Q: The target is the HPr-like protein Crh from Paenibacillus: MEQTYTIQSELGIHVRPAKQIVEAAKKYPACSVFLEKDGKRVSVKSLVNVLTLGAKHGDTVTLITEGEQEAAVQDEIGAIFADIAGNHHAPGAGQ

The starting antibody Fv, numbered sequentially along each chain, is: VH: QVQLVESGGGVVQPGRSLRLSCAASGFTFSRYGTHWVRQAPGKGLEWVAVIWYTGSNKYSVDSVKGRFTISRDNSKNTLFLQMNSLRAEDTAVYYCAKPLEPFTIDPAMDVWGQGTTVTVSS VL: QSVLTQPPSVSAAPGQKVTISCSGSSSNIGIYAASWYQQLPGTAPKLLIYDNDDRPSGIPDRFSGSKSGTSTTLGITGLQTGDEADYYCGTYDLSRKIIVFGGGTKLTVL

Modelled complex:
């Protein structure tokens, strides 16, 4: 499954959301999880890969899931991307 | 059989250059980030540099920045380390290594070459 | 000095167990997965443990890894004379933006 996001946070994908993405992906060992930007694909099961992707404000990234529970993984990580864009509400406080 | 083989080591004077090669076989080289790691005589492992599978993104230890350049030719399954302005402290066995999984530069390196020796002395 | 601190040596008798510690910080072991390598004399390093506690295919289960806080530990049970080697921990360091290894631990089997 693939879904595309535009990074709206001025900080890009920084350490905090990067850790959240990695931890979410590690819950599903039977699902391969990648991020792709500008033709470069990285595994998100390692924090160093997510941080070195260099995704910044205005960049388009694609979340790729393949395997068991791929839709659940898309939903969980997709919520983290929505939170990156939402500097104006606390995670879990307004929803 | 998955294999990495280094070559290009030798004895050189300080200030000179060497180019190391690492030939990859038995796996899809173009899907793997690859690393150089060195080991001075009687010393521990020191990571030197990494390059993404595409050849675009590169990272290295500060002591070699501006002197060493990592590169790759995916059509020839070959990793390179261009070493300029060599110093005595660069004397080491140089290993190339690949991570366990594709599309990562994670330091979990499952396949290493046998190494090539670089000696920098007058 | 290594960013990751290991004891310089450990020893134990055949059949016994030993642990090798690797102390890091919140910028490395505290946030990144650790790996362990065995280096037999005159050979290249061999991956023993990755992702803190996973073994690659072909590594016997008498080798184990664990992580607690900013430290990782290699455990070896049923020691054999062929286990005499140097052992290294490794991980990524965020503050330095490099990959770091411990200084190595020489295991002697007496």
């Amino acid at each position: 499954m693939e879904q595309t996001y535009t990074i709206q946070s001025e900080l890009g994908i920084h350490v905090r959301p990067a850790k959240q993405i990695v931890e979410a992906a590690k819950k599903y060992p039977a699902c391969s999880v990648f991020l792709e930007k500008d033709g470069k694909r990285v595994s998100v099961k390692s924090l160093v890969n997510v941080l070195t992707l260099g995704a910044k404000h205005g960049d388009t990234v694609t979340l790729i899931t393949e395997g068991e529970q791929e839709a659940a993984v898309q939903d969980e990580i997709g919520a983290i991307f929505a939170d990156i864009a939402g500097n104006h509400h606390a995670p879990g406080a307004g929803q | 059989q998955v294999q990495l083989v280094e070559s290009g080591g030798g004895v050189v004077q300080p200030g000179r250059s060497l180019r190391l090669s690492c030939a990859a076989s038995g796996f899809t080289f173009s899907r793997y980030g690859t690393h150089w790691v060195r080991q001075a005589p009687g010393k521990g492992l020191e990571w030197v540099a990494v390059i993404w599978y595409t050849g675009s993104n590169k990272y290295s230890v500060d002591s070699v920045k501006g002197r060493f350049t990592i590169s790759r030719d995916n059509s020839k399954n070959t990793l390179f380390l261009q070493m300029n302005s060599l110093r005595a402290e660069d004397t080491a066995v140089y290993y190339c290594a690949k991570p366990l999984e594709p599309f990562t530069i994670d330091p979990a390196m499952d396949v290493w070459g046998q190494g090539t020796t670089v000696t920098v002395s007058s | 000095q290594s960013v990751l601190t290991q004891p310089p040596s450990v020893s134990a008798a055949p059949g016994q167990k030993v642990t090798i510690s690797c102390s890091g910080s919140s910028s490395n072991i505290g946030i990144y997965a650790a790996s362990w390598y065995q280096q037999l004399p005159g050979t290249a390093p061999k991956l023993l443990i990755y992702d803190n506690d996973d073994r690659p295919s072909g590594i016997p289960d008498r080798f184990s890894g664990s992580k607690s806080g900013t430290s990782t530990t290699l455990g070896i049970t049923g020691l054999q004379t062929g286990d005499e080697a140097d052992y290294y921990c490794g991980t990524y360091d965020l503050s330095r933006k490099i990959i770091v290894f411990g200084g190595g631990t020489k295991l002697t089997v007496l």

A: All structures here are predicted, and each verdict on binding is computed from them rather than measured.

Q: What does heavy D106S do in CDR-H3?

A: Heavy Asp106 rests against Ser106's would-be neighbour on a target loop, Ser46, and hydrogen-bonds to it. The substitution is predicted to diminish binding relative to the starting design. The variant has no reliable pose, so its contacts are unknown, but serine may be too short to keep the aspartate's bond.

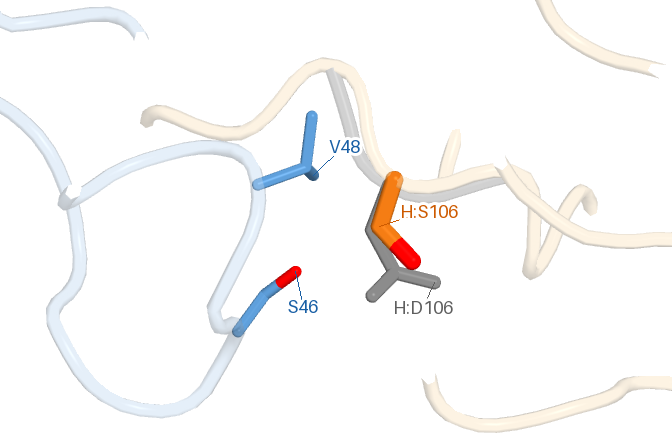
Heavy D106S is shown with the old side chain in gray, the new one in orange, and target Ser46 and Val48 in blue. In every panel, a dashed line is a polar contact in that particular model; the description keeps to bonds found in a majority of the models.

Q: What about light Y92K, in CDR-L3?

A: Light Tyr92 lies against Val48 on a target helix. With lysine there, the variant is inferior by the score. Its placement on the target is uncertain, though a flexible, charged side chain is plausibly a poorer cover for a nonpolar valine than an aromatic ring.

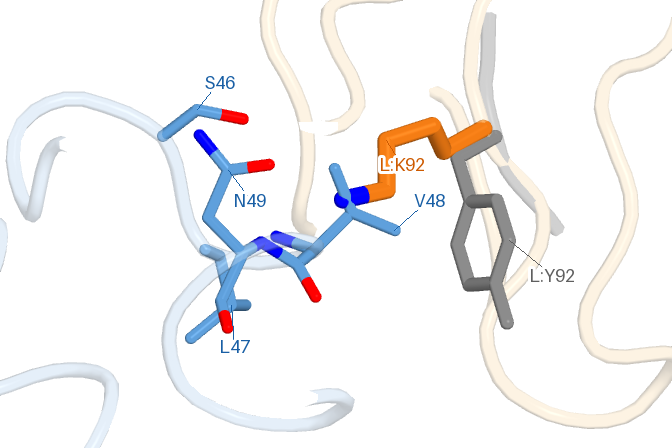
Light Y92K is laid onto the earlier design's pose, beside target Ser46, Leu47, Val48 and Asn49.

Q: How does heavy D106H fare?

A: Histidine replaces the aspartate bonded to target Ser46, and the result is a predicted loss. No dependable pose emerges. Histidine can form hydrogen bonds, but its bulkier, mostly neutral ring probably cannot stand in for a compact carboxylate.

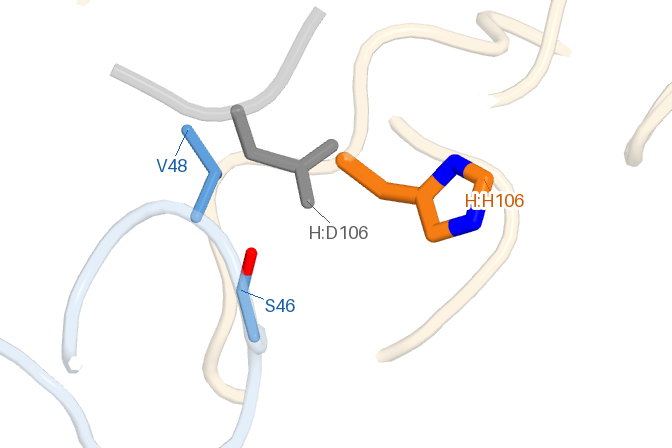
Heavy D106H appears with target Ser46 and Val48.

Q: And heavy F103Q, in the same loop?

A: Heavy Phe103 sits against the target's strand residues Phe34, Arg41 and Val42, while its backbone hydrogen-bonds to that of target Ser43. Glutamine is predicted to diminish binding. The complex cannot be modelled with confidence. Glutamine could in principle keep the backbone bond, so the missing aromatic surface is the likelier cause.

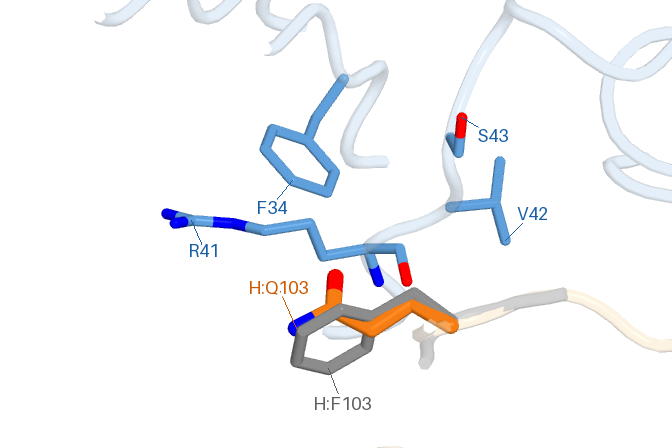
Heavy F103Q is drawn with target Phe34, Arg41, Val42 and Ser43.

Q: What happens with light I31M, in CDR-L1?

A: Light Ile31 only grazes target Lys19 and Leu47. The variant is about level by the score, so isoleucine stays. Methionine brushes the same residues and target Val15, which suggests that one nonpolar side chain does much the same as another at this edge of the interface.

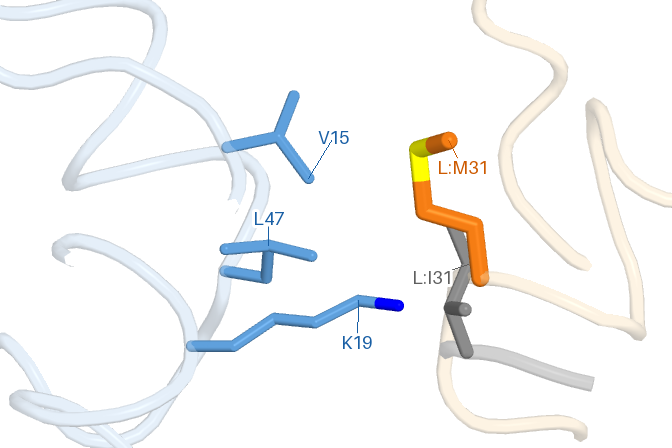
Light I31M is shown near target Val15, Lys19 and Leu47.

Q: How does heavy D106N compare?

A: This keeps the shape of the aspartate that contacts target Ser46 but removes its charge. It is inferior by the score, and no trustworthy pose is available. Since asparagine is so close in size, the charge itself, or having two oxygens to accept hydrogen bonds, seems to matter.

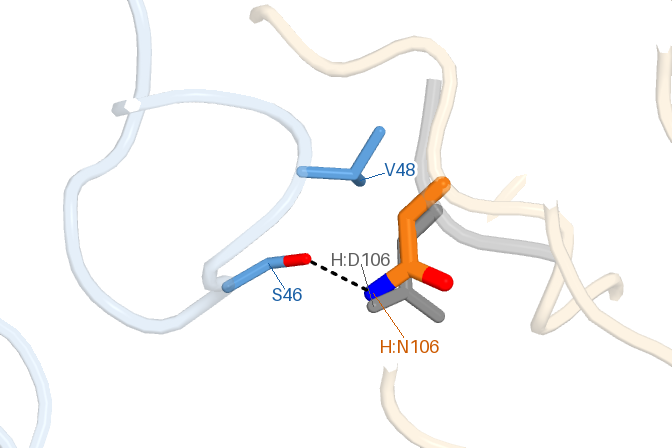
Heavy D106N appears beside target Ser46 and Val48.

Q: What does light A33I do?

A: Light Ala33, in CDR-L1, has no consistent contact with the target. Isoleucine brings a predicted loss. The variant's pose is unresolved, and contacts do not explain the result. One possibility is that the larger, branched side chain crowds the antibody's own loops.

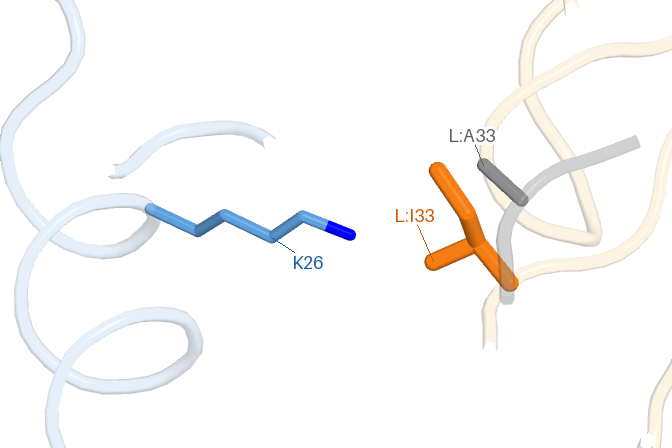
Light A33I is drawn with target Lys26.

Q: And its neighbour, light Y32F?

A: Light Tyr32 lies on a helical patch made of target Leu47, Val48 and Leu51. Phenylalanine gives a large predicted gain, and this variant becomes the best design so far. The ring touches the same residues and lacks only the hydroxyl. The likely reason is that a polar group is costly to strip of water against such nonpolar side chains.

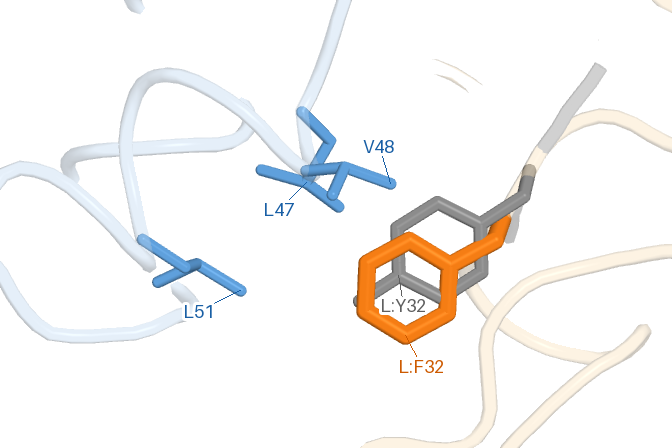
Light Y32F is shown with target Leu47, Val48 and Leu51.

Q: With light Phe32 carried forward, what does heavy W52V do?

A: Heavy Trp52, in CDR-H2, spans target Lys40, Val42 and Asn49. The variant is far inferior by the score to the best design so far. Valine makes no lasting target contact. Heavy Phe103 also loses its packing against target Arg41, as does heavy Ile105 against target Val48, so the large ring may both fill space and help seat CDR-H3.

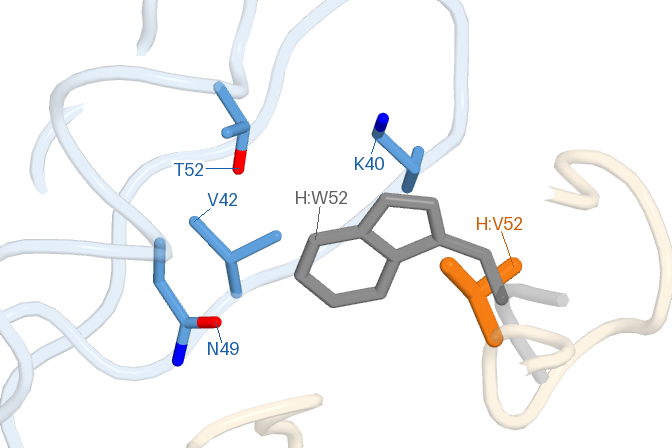
Heavy W52V appears with target Lys40, Val42, Asn49 and Thr52.

Q: What about heavy W52R?

A: Arginine takes the place of the same tryptophan, against target Lys40, Val42 and Asn49. It is predicted to diminish binding sharply. The arginine hydrogen-bonds to target Asn49 and Thr52, including the latter's backbone, but lies against the like-charged Lys40. Heavy Pro107 gains contact with target Val48, while heavy Phe103 and Ile105 again lose their packing against Arg41 and Val48. The new bonds apparently cannot offset the repulsion and the missing ring.

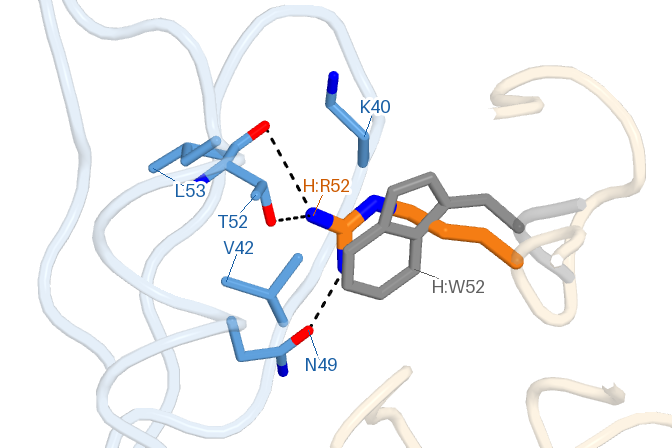
Heavy W52R is drawn among target Lys40, Val42, Asn49, Thr52 and Leu53.

Q: How does heavy P102H fare in CDR-H3?

A: Heavy Pro102 makes only glancing contact with target Ser43. The substitution is a predicted loss. Histidine touches Ser43 just as lightly, but the adjacent heavy Phe103 no longer rests on target Arg41. Proline restricts the backbone, so it may serve to hold that neighbour in position.

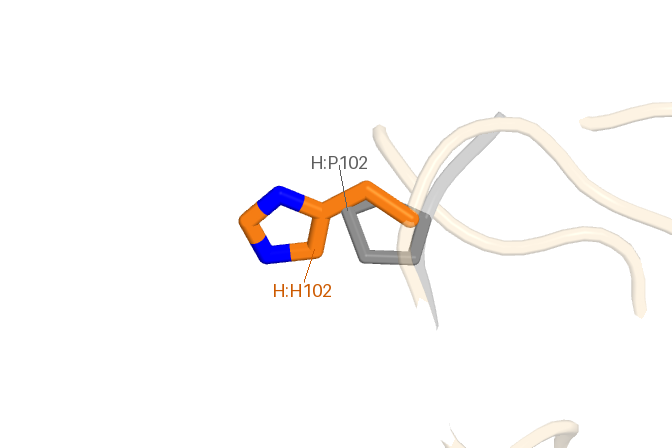
Heavy P102H is shown with no target residue close enough to be drawn.

Q: What happens with heavy I105F?

A: In the best design so far, heavy Ile105 presses against target Val48, and its backbone hydrogen-bonds to target Asn49. Phenylalanine is inferior by the score. The backbone bond survives, but the ring meets target Thr52 instead of Val48, and heavy Trp52 loses its packing against Asn49. Shape therefore seems to count here as well as nonpolar character.

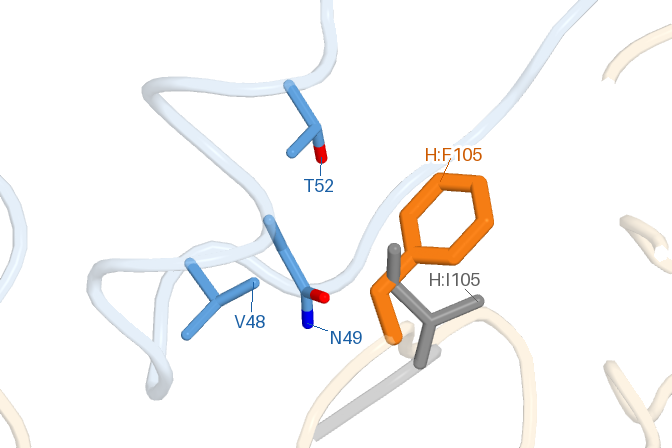
Heavy I105F appears with target Val48, Asn49 and Thr52.

Q: What about heavy N57E, in CDR-H2?

A: Heavy Asn57 lies along Lys40 on a target strand and hydrogen-bonds to it. Glutamate is predicted to boost binding, making this the best design so far. It still lies against Lys40, though without the hydrogen bond in this model. A negative charge beside the positive lysine is the probable benefit.

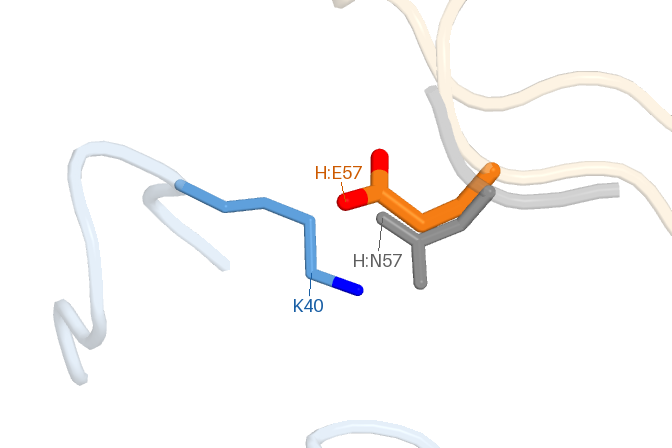
Heavy N57E is shown beside target Lys40.

Q: With heavy Glu57 also in place, what does light F32D do?

A: Light Phe32 covers target Leu47, Val48 and Leu51. Exchanging it for aspartate causes a large predicted loss. The short side chain only skims target Ser46, Leu47 and Val48. It probably leaves the patch poorly covered while bringing a charge near nonpolar groups, which fits the preference for phenylalanine over tyrosine.

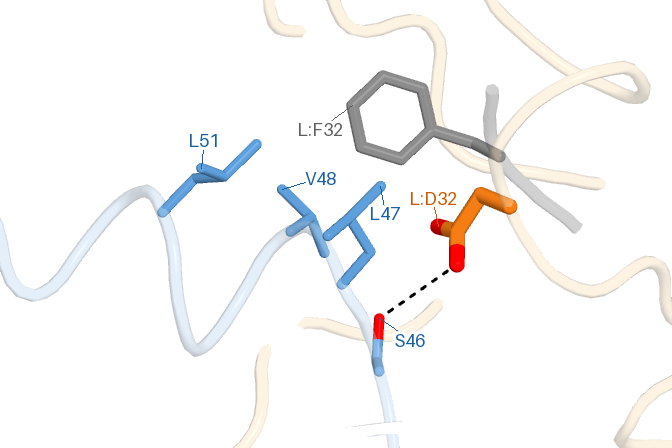
Light F32D is drawn with target Ser46, Leu47, Val48 and Leu51.

Q: How does heavy W52N compare?

A: A small amide replaces the tryptophan that reaches across target Lys40, Val42 and Asn49. By the score, the variant is far inferior. Asparagine keeps only a faint contact with Lys40. Taken with valine and arginine, this suggests that the site depends on tryptophan's broad, flat surface.

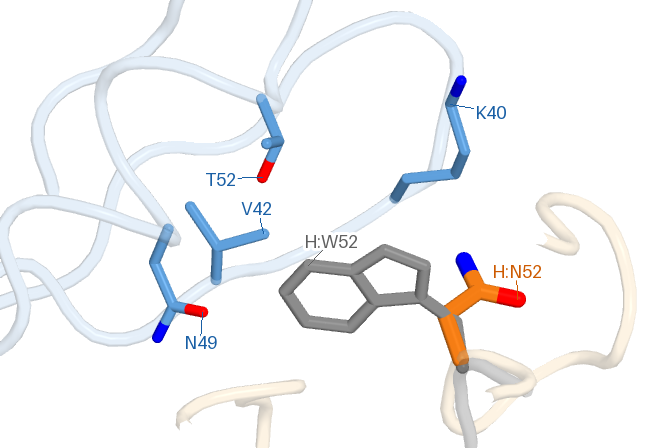
Heavy W52N appears with target Lys40, Val42, Asn49 and Thr52.

Q: And heavy T104S, in CDR-H3?

A: Heavy Thr104 hydrogen-bonds to target Asn49. The serine variant is superior by the score and becomes the best design so far. It makes the same bond, so the contacts do not explain the difference. Dropping the methyl group may let the hydroxyl or the loop settle more comfortably.

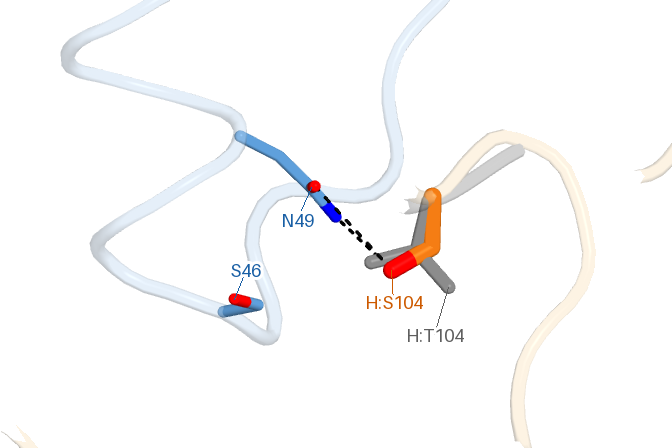
Heavy T104S is shown with target Ser46 and Asn49.

Q: Keeping heavy Ser104, what happens with heavy D106Y?

A: Heavy Asp106 still touches and hydrogen-bonds to target Ser46. Tyrosine is predicted to diminish binding greatly. It lies against target Val48 and makes a backbone hydrogen bond to target Asn49, but the Ser46 contacts are gone. As with serine, histidine and asparagine, the inference is that a small carboxylate suits this spot best.

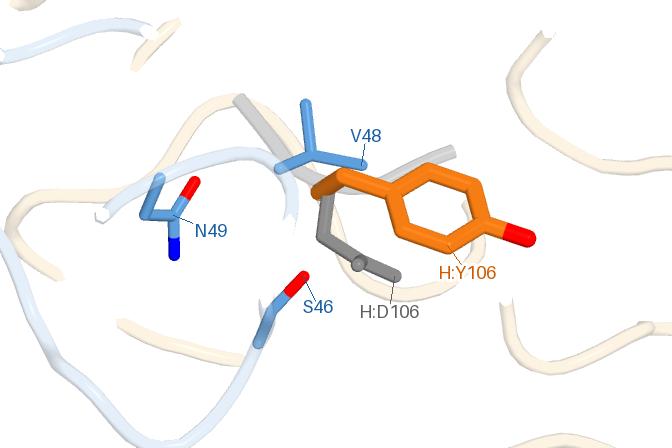
Heavy D106Y is drawn with target Ser46, Val48 and Asn49.

Q: What does light I31E do?

A: In the best design so far, light Ile31 lightly brushes target Val15, Lys19 and Leu47. Predicted binding is essentially unchanged, and isoleucine is kept. Glutamate does form a salt bridge with Lys19, but at the rim of an interface, competition from water may leave such a pair with little net value.

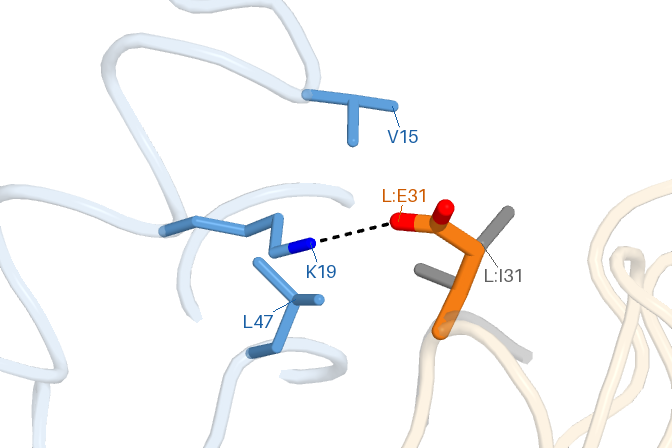
Light I31E appears near target Val15, Lys19 and Leu47.

Q: Which design comes out best overall?

A: It carries light Y32F, heavy N57E and heavy T104S: VH: QVQLVESGGGVVQPGRSLRLSCAASGFTFSRYGTHWVRQAPGKGLEWVAVIWYTGSEKYSVDSVKGRFTISRDNSKNTLFLQMNSLRAEDTAVYYCAKPLEPFSIDPAMDVWGQGTTVTVSS VL: QSVLTQPPSVSAAPGQKVTISCSGSSSNIGIFAASWYQQLPGTAPKLLIYDNDDRPSGIPDRFSGSKSGTSTTLGITGLQTGDEADYYCGTYDLSRKIIVFGGGTKLTVL

It is far superior to the start by the score, and its interface is predicted with confidence. In this model, heavy Glu57 forms a salt bridge with target Lys40, and heavy Ile105 touches both target Val48 and Thr52.

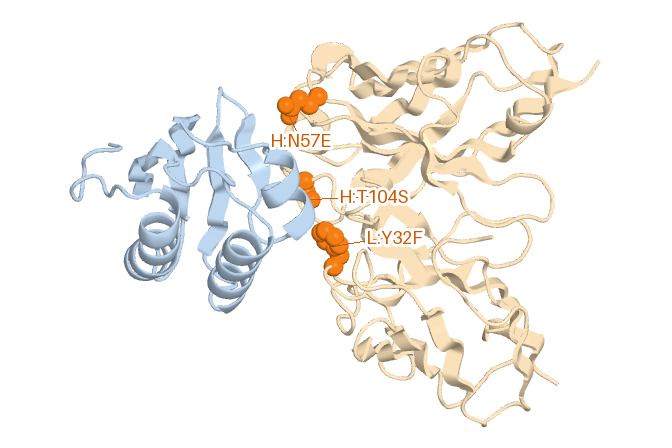
The whole final complex is shown with the target in pale blue, the binder in pale orange, and side chains that differ from the start as orange spheres.

Q: What does this target want from a binder?

A: The predictions favor nonpolar cover for the helical patch of target Leu47, Val48 and Leu51, supplied by light Phe32, the ring of light Tyr92 and heavy Ile105. They also favor large aromatics on the target's strands, with heavy Trp52 over Lys40 and Val42, and heavy Phe103 over Phe34, Arg41 and Val42, perhaps braced by heavy Pro102.

Around these, the preferred polar partners are heavy Asp106 for target Ser46, the small hydroxyl side chain of heavy Ser104 for target Asn49, and acidic heavy Glu57 for target Lys40. Heavy Tyr53 also bonds to the backbone of target Arg41, and light Asp51 pairs with target Lys26, though no variant tests either.

The predictions argue against trading the central aromatics for small, polar or charged residues, replacing heavy Asp106 or Pro102, or adding bulk at light Ala33 or heavy Ile105. They favor keeping the close aromatic fit over gaining hydrogen bonds at its expense.